Client: The target is UPF0303 protein YPA_2026 from Yersinia pestis bv. Antiqua.

Target sequence: MNLQQQLAYCQQHQQRLQLRHFDNETAWQLGEKIKRQAEKQGVALAIDITVNHQTLFSYAMAGTCAENQDWLRRKRNVVELLSTSSYAAGLMLQQRETSLDARYGVSLRDYAALGGAFPLQIKQAGIIGSVNVSGAPHLDDHNLLLQVLADFVGLPTGSIELLTPLTPLSA

Starting minibinder: DAFTLEELLKLKDYLLKKYPEAETFRRIMNKIMKDYDEKKAAGKADEDRLKLLLEDNIFAFISQNGIEEVPGVDEPYKRAMRRR

The two are predicted to dock like this:
């Protein structure tokens, strides 16, 4: 994929991966699905689901550490600031050749535009929070969330295109 | 195990050499270093900001481009691949 293709997919995914309903029980079910998918893939993740600035689910798989918690916080803050996935935010910053502090006046210590945070959006109600992971490569973190969310919202297997790596040769 | 500024600068130089075709990454790295050097000359250097910019953009480059660990590379590069 090139950068424009990845951005287009990010926009389509965010539009399609909307929930009908979300409450505290939904947060438990989604968090458990993320943990199960991480186990299936053989990766250890720190997992966070935050709605209206309240953590509704938090789990640290064995092998994660406090640094993963800091990544979760910094990536989650990007979703809250920009209303987009933290991966899409990173692509946008590259396209514009700028940084979070230069463009938005925020501290880089508290924000990271790297894959692994995704907006929780309710149909007809908008974005209410985020679902966040840290522990795998940032693109793999992002794709794990896409896969789990697609299944969680009832999309057919393979109905969304996961992101494939950028070609380093496409300027 | 946090990266030092020296390690991040070495990793930046290694990636720029290994991927000379990565023009966007090169422009971003050059802009970051130019801004830092200008502020340093004015007595306003911020090393913590430089570390964060280098770290975030290096890991974005690595993850977005699917860059994999290769045998025989320097230890800072191997550590970045493991952490990514």
């Amino acid at each position: 994929m090139n950068l424009q293709q990845q951005l287009a997919y990010c926009q389509q995914h965010q539009q399609r991966l909307q929930l009908r309903h979300f409450d505290n029980e939904t947060a438990w079910q989604l968090g458990e699905k993320i943990k199960r998918q991480a186990e299936k893939q053989g990766v250890a993740l720190a997992i966070d689901i935050t709605v209206n600035h309240q953590t509704l689910f938090s789990y640290a798989m064995a092998g994660t550490c406090a640094e993963n918690q800091d990544w979760l916080r910094r990536k989650r803050n990007v979703v809250e600031l920009l209303s987009t996935s933290s991966y899409a935010a990173g692509l946008m910053l590259q396209q514009r050749e700028t940084s979070l502090d230069a463009r938005y006046g925020v501290s880089l210590r508290d924000y990271a535009a790297l894959g692994g945070a995704f907006p929780l959006q309710i149909k007809q109600a908008g974005i209410i929070g985020s679902v966040n992971v840290s522990g795998a490569p940032h693109l793999d973190d992002h794709n794990l969330l896409l896969q789990v969310l697609a299944d969680f919202v009832g999309l057919p297997t393979g109905s969304i295109e996961l992101l494939t790596p950028l070609t380093p040769l496409s300027a | 195990d946090a990266f030092t500024l020296e390690e991040l600068l070495k990793l930046k130089d290694y990636l720029l050499k290994k991927y000379p075709e990565a023009e966007t990454f090169r422009r971003i790295m050059n802009k970051i270093m130019k801004d830092y050097d200008e502020k340093k000359a004015a007595g306003k250097a911020d090393e913590d900001r430089l570390k964060l910019l280098l770290e975030d953009n290096i890991f974005a480059f690595i993850s977005q481009n699917g860059i994999e660990e290769v045998p025989g590379v320097d230890e800072p590069y191997k550590r970045a691949m493991r952490r990514r």

Consultant: Every structure and outcome we discuss is computed, and none is measured.

Client: Binder Thr24 grazes target Gln94, and binder Asp48 has no lasting contact. Do Thr24→Ile and Asp48→Glu affect binding?

Consultant: They don't appear to in the prediction, so the parent sequence, our best so far, stays. Ile24 rests against target Ala171, apparently to little effect, and Glu48 finds no steady partner.

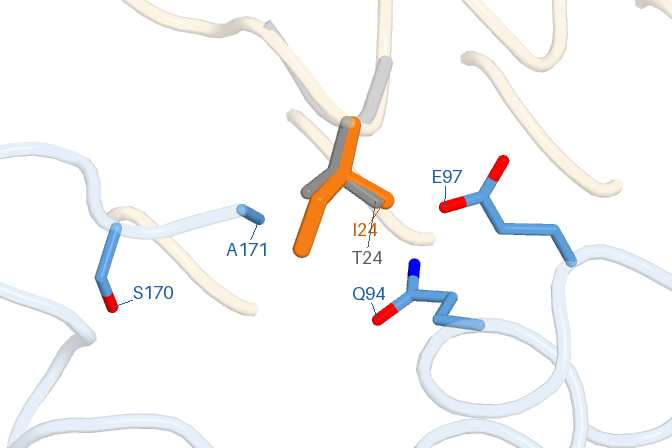
Thr24→Ile near target Gln94 and Ala171, with the old side chain gray, the new one orange and target residues blue. The close-ups each come from a single predicted structure, whose polar contacts are dashed; the discussion ignores those that don't recur across predictions.

Client: Will Arg49→Lys, Leu53→Met and Asn65→Ile let the binder engage more strongly? The old residues meet target Asp101, Leu108 and Pro168, respectively.

Consultant: Yes, stronger binding is predicted, and this becomes the parent sequence. Lys49 keeps the salt bridge to Asp101, Met53 still lies against Leu108, and Ile65 reaches target Leu166 as well as Pro168. A hydrophobic side chain plausibly suits that nonpolar loop, though the substitutions share the credit.

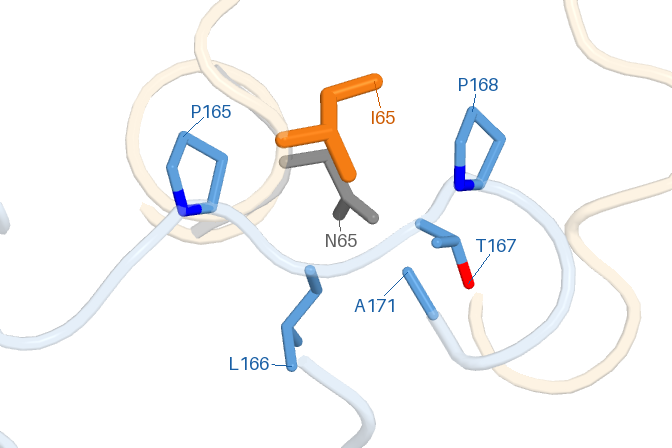
Asn65→Ile beside target Leu166 and Pro168.

Client: Characterise the binding outcome of Lys49→His, Leu52→Asn and Asp56→Tyr.

Consultant: Lys49 pairs with target Asp101, Leu52 sits against target Leu108 and Arg109, and Asp56 bridges to target Arg74 while touching Leu114. Predicted binding is greatly impaired. His49 hydrogen-bonds to Asp101, Asn52 loses Arg109, and Tyr56 trades Arg74 for target Ala113. Hydrogen bonds probably compensate poorly for the lost salt bridges and hydrophobic packing.

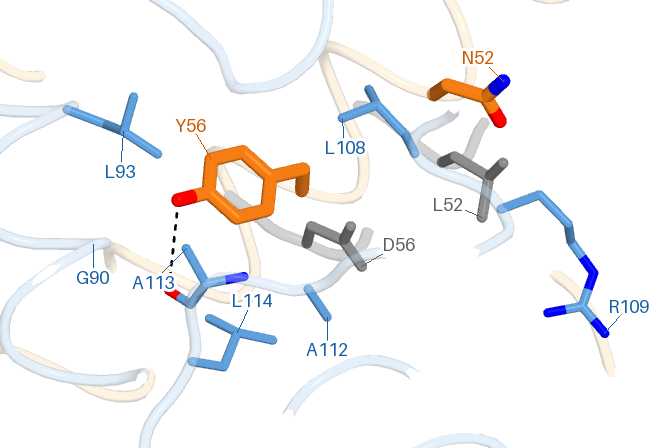
Asp56→Tyr and Leu52→Asn with target Leu108, Arg109, Ala113 and Leu114.

Client: How should a design with Lys49→Arg, Met53→Arg and Gln64→Tyr rank against the parent sequence?

Consultant: Lys49 and Met53 meet target Asp101 and Leu108. Gln64 nestles against target Tyr87 and Leu166 and hydrogen-bonds to Gln94. The design ranks below the parent in predicted binding. Arg49 keeps its bridge, but Arg53 loses Leu108. Tyr64 reaches more of the target, including Leu91 and His138, yet gives up Gln94, and binder Asp56 parts from target Arg74. The bulky ring may displace the binder's helix.

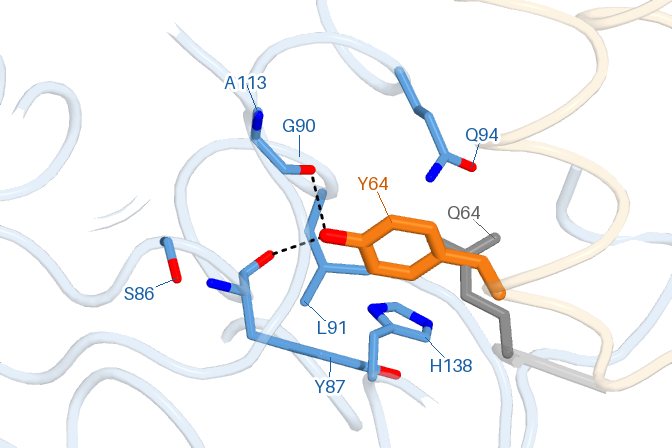
Gln64→Tyr among target Tyr87, Leu91, Gln94 and His138.

Client: Is binding better after Lys49→Ser and Leu52→Glu, which replace the partners of target Asp101, Leu108 and Arg109?

Consultant: No, it's predicted to be far worse. The binder can't be placed reliably, so its new contacts are unknown. Removing a positive charge near Asp101 and putting a charge at a hydrophobic contact could both hurt.

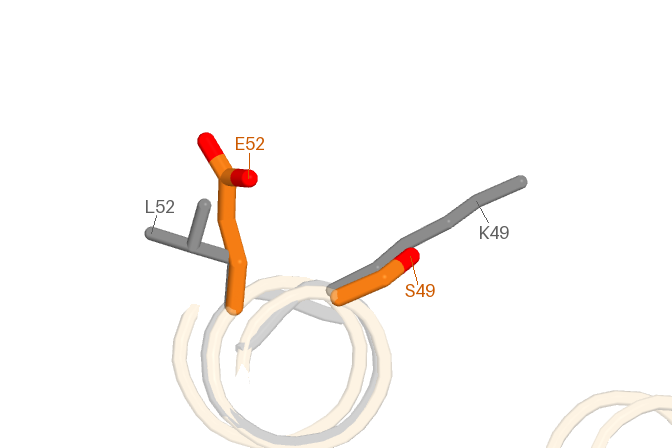
Leu52→Glu and Lys49→Ser, with the old binder laid onto the new pose and no target residue close enough to draw.

Client: Tell me whether Asp48→Glu and Phe59→Gln affect binding. Asp48 has no stable partner, and Phe59 only brushes target Leu114 and His138.

Consultant: They seem to: predicted binding improves slightly, and both enter the parent sequence. Glu48 remains unengaged, while Gln59 settles against target Trp71 and Leu114. A flexible amide may fit there better than a rigid ring, although that substitution isn't tested alone.

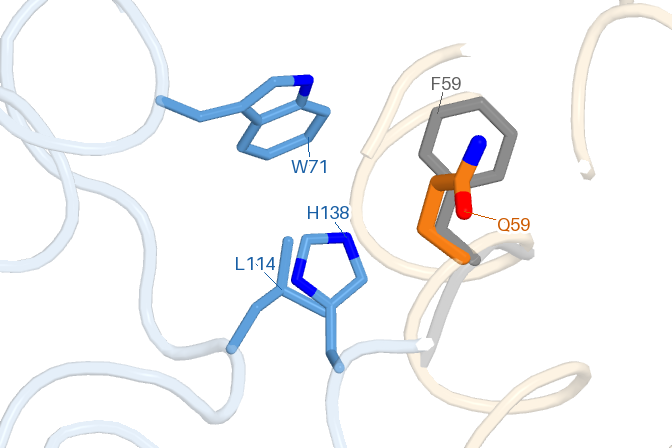
Phe59→Gln beside target Trp71, Leu114 and His138.

Client: Will Leu52→Gln, Gln59→Val and Gln64→Val make the binder hold more strongly?

Consultant: Leu52 touches target Leu108 and Arg109, Gln59 target Trp71 and Leu114, and Gln64 target Tyr87, Gln94 and Leu166. The prediction is no, far less strongly. No trustworthy arrangement emerges to explain it. Valine is short, lacks an amide and favors helices less, so both reach and helix stability may suffer.

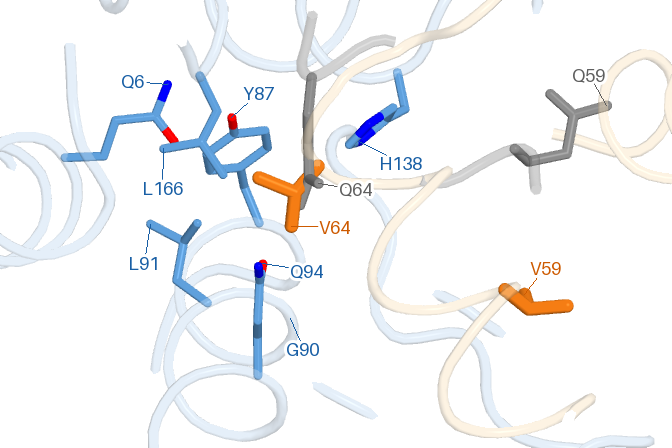
Gln64→Val and Gln59→Val with target Tyr87, Gln94, His138 and Leu166.

Client: What is the binding outcome of Ala22→Phe, Asp56→Tyr and Ser63→Thr?

Consultant: Ala22 skims target Pro168, Asp56 meets target Arg74 and Leu114, and Ser63 lies against target Pro137 and His138. Modelled binding is severely impaired. Phe22 rests on target Thr167 and Pro168, and Thr63 keeps serine's partners. Tyr56 again exchanges the Arg74 bridge for a hydrogen bond to target Ala113's backbone, making it the likeliest cause.

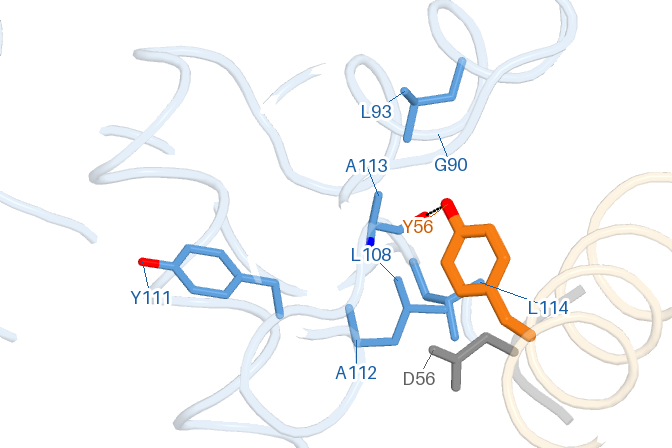
Asp56→Tyr near target Ala112, Ala113 and Leu114.

Client: Where does a design with Lys49→Arg and Asp56→Asn rank? Lys49 currently contacts target Asp101 and Leu108, and Asp56 target Arg74 and Leu114.

Consultant: Slightly below the parent sequence in predicted binding. Arg49 retains Asp101, but Asn56 only grazes its neighbours. Asparagine is about aspartate's size and neutral, which suggests that the charge matters.

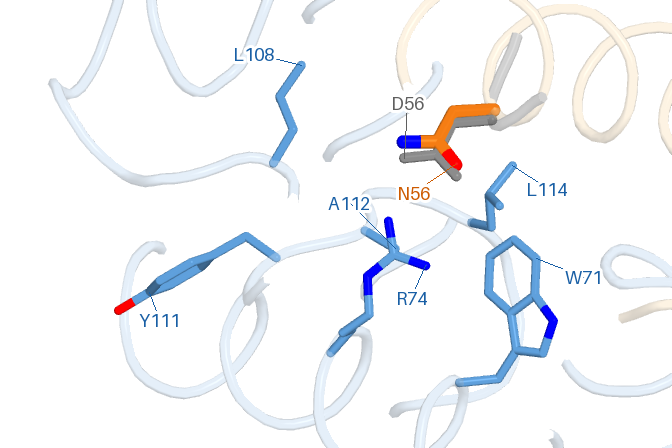
Asp56→Asn near target Trp71, Arg74 and Leu114.

Client: Is binding better with Asp56→Asn and Ile65→His, or not? Asp56 has its bridge to target Arg74, and Ile65 covers target Leu166 and Pro168.

Consultant: It's computed to be worse. Asn56 hydrogen-bonds to Arg74, while His65 keeps Leu166 and shifts from Pro168 to target Leu169. The missing charge pair may be responsible, but this design can't separate the substitutions.

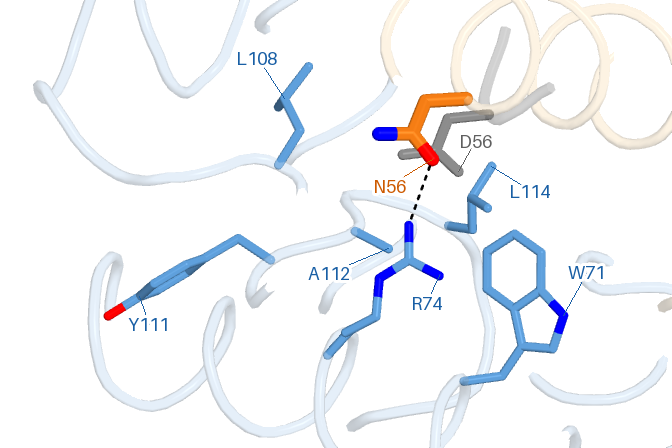
Asp56→Asn with target Arg74, Tyr111 and Leu114.

Client: Do Leu52→Trp and Gln64→Tyr affect binding? Leu52 adjoins target Leu108 and Arg109, and Gln64 target Tyr87, Gln94 and Leu166.

Consultant: They seem to: predicted binding weakens sharply. The binder's placement is too uncertain to read contacts from, though large rings might crowd both sites.

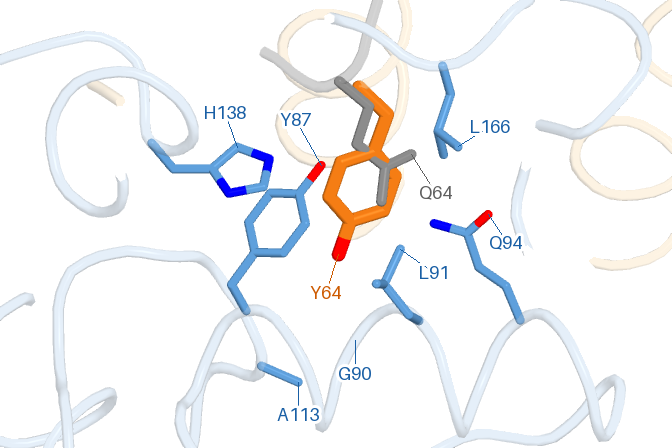
Gln64→Tyr beside target Tyr87, Gln94 and Leu166.

Client: Will Glu21→Met, Ala22→Trp and Gln64→Leu strengthen engagement?

Consultant: Glu21 lies on target Pro168 and Leu169, Ala22 hardly reaches Pro168, and Gln64 hydrogen-bonds to target Gln94. No, much weaker binding is expected. Met21 keeps only Pro168, and Trp22 spreads over target Leu166 through Pro168. Leu64 preserves the packing against target Tyr87 and the backbone bond with Leu166, but cannot hydrogen-bond to Gln94. That loss may matter, as may added bulk in the binder's loop.

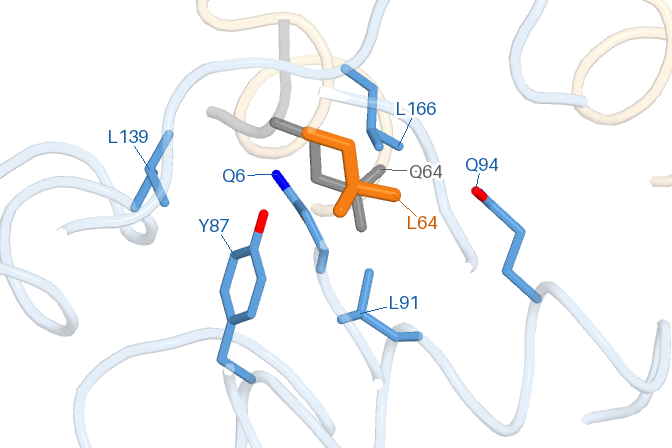
Gln64→Leu among target Tyr87, Gln94 and Leu166.

Client: Characterise the outcome of Thr24→Ile, Lys49→Arg and Ile65→His.

Consultant: Thr24 brushes target Gln94, Lys49 meets target Asp101 and Leu108, and Ile65 rests on target Leu166 and Pro168. Predicted binding improves, making this the parent sequence. Ile24 has no persistent contact, and Arg49 keeps the salt bridge. His65 touches Leu166 and joins binder Tyr19 and Phe61 around target Leu169, which may help. Each substitution also appears in an earlier design that brings no gain, and the contacts don't fully explain this combination.

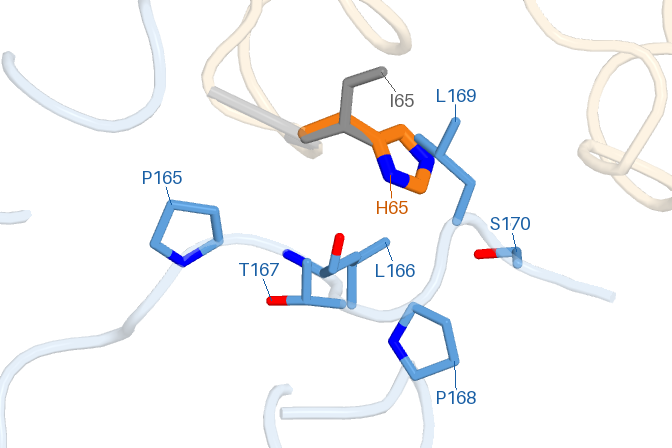
Ile65→His beside target Leu166, Pro168 and Leu169.

Client: How does a design with Asp56→Asn and Pro76→Leu rank? Asp56 still engages target Arg74 and Leu114, while Pro76 has no steady partner.

Consultant: Below the parent sequence in predicted binding. Asn56 reduces the salt bridge to a hydrogen bond, Leu76 gains no lasting contact, and binder Gln59 loses target Trp71. Lost charge is again the likely reason, though replacing proline could also alter the fold.

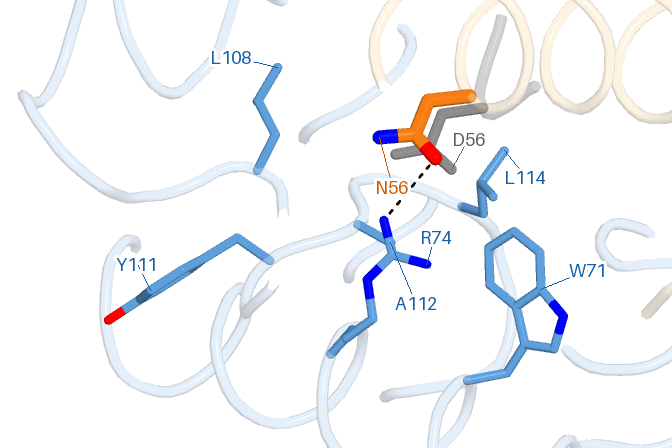
Asp56→Asn alongside target Trp71, Arg74 and Tyr111.

Client: Which design is best overall?

Consultant: The one carrying Thr24→Ile, Asp48→Glu, Leu53→Met, Phe59→Gln and Asn65→His, with position 49 back at arginine. It is predicted to bind far better than the start, with a confidently modelled interface.

Final sequence: DAFTLEELLKLKDYLLKKYPEAEIFRRIMNKIMKDYDEKKAAGKADEERLKLMLEDNIQAFISQHGIEEVPGVDEPYKRAMRRR

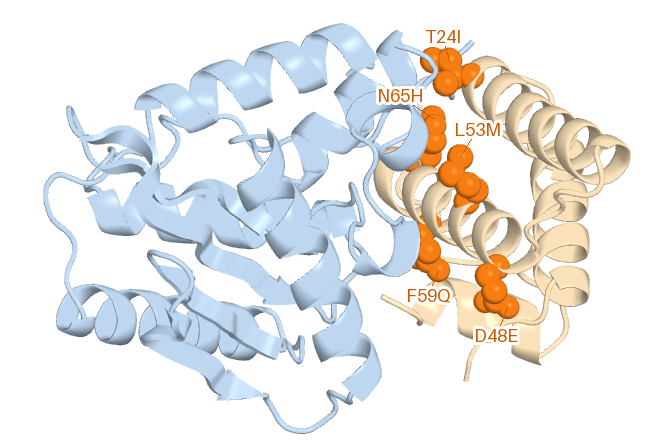
The whole final complex, with the target pale blue, the binder pale orange and side chains that differ from the start as orange spheres.

Client: What does this target want from a binder?

Consultant: The predictions favor an interface carried by the binder's third helix, though every design changes several residues, so individual roles are inferred. They favor arginine or lysine at 49 for target Asp101, aspartate at 56 for target Arg74, and glutamine at 64 for target Gln94 and Tyr87. Target Leu108 suits leucine at 52 and methionine or leucine at 53. Glutamine at 59 may help beside target Trp71, and histidine or isoleucine at 65 can cover the target loop around Leu166.

They disfavor neutralising binder Asp56 or replacing Gln64, even when a larger residue touches more of the target. Designs with polar or oversized residues at 52, histidine or serine at 49, arginine at 53 or aromatic rings at 22 also fare worse.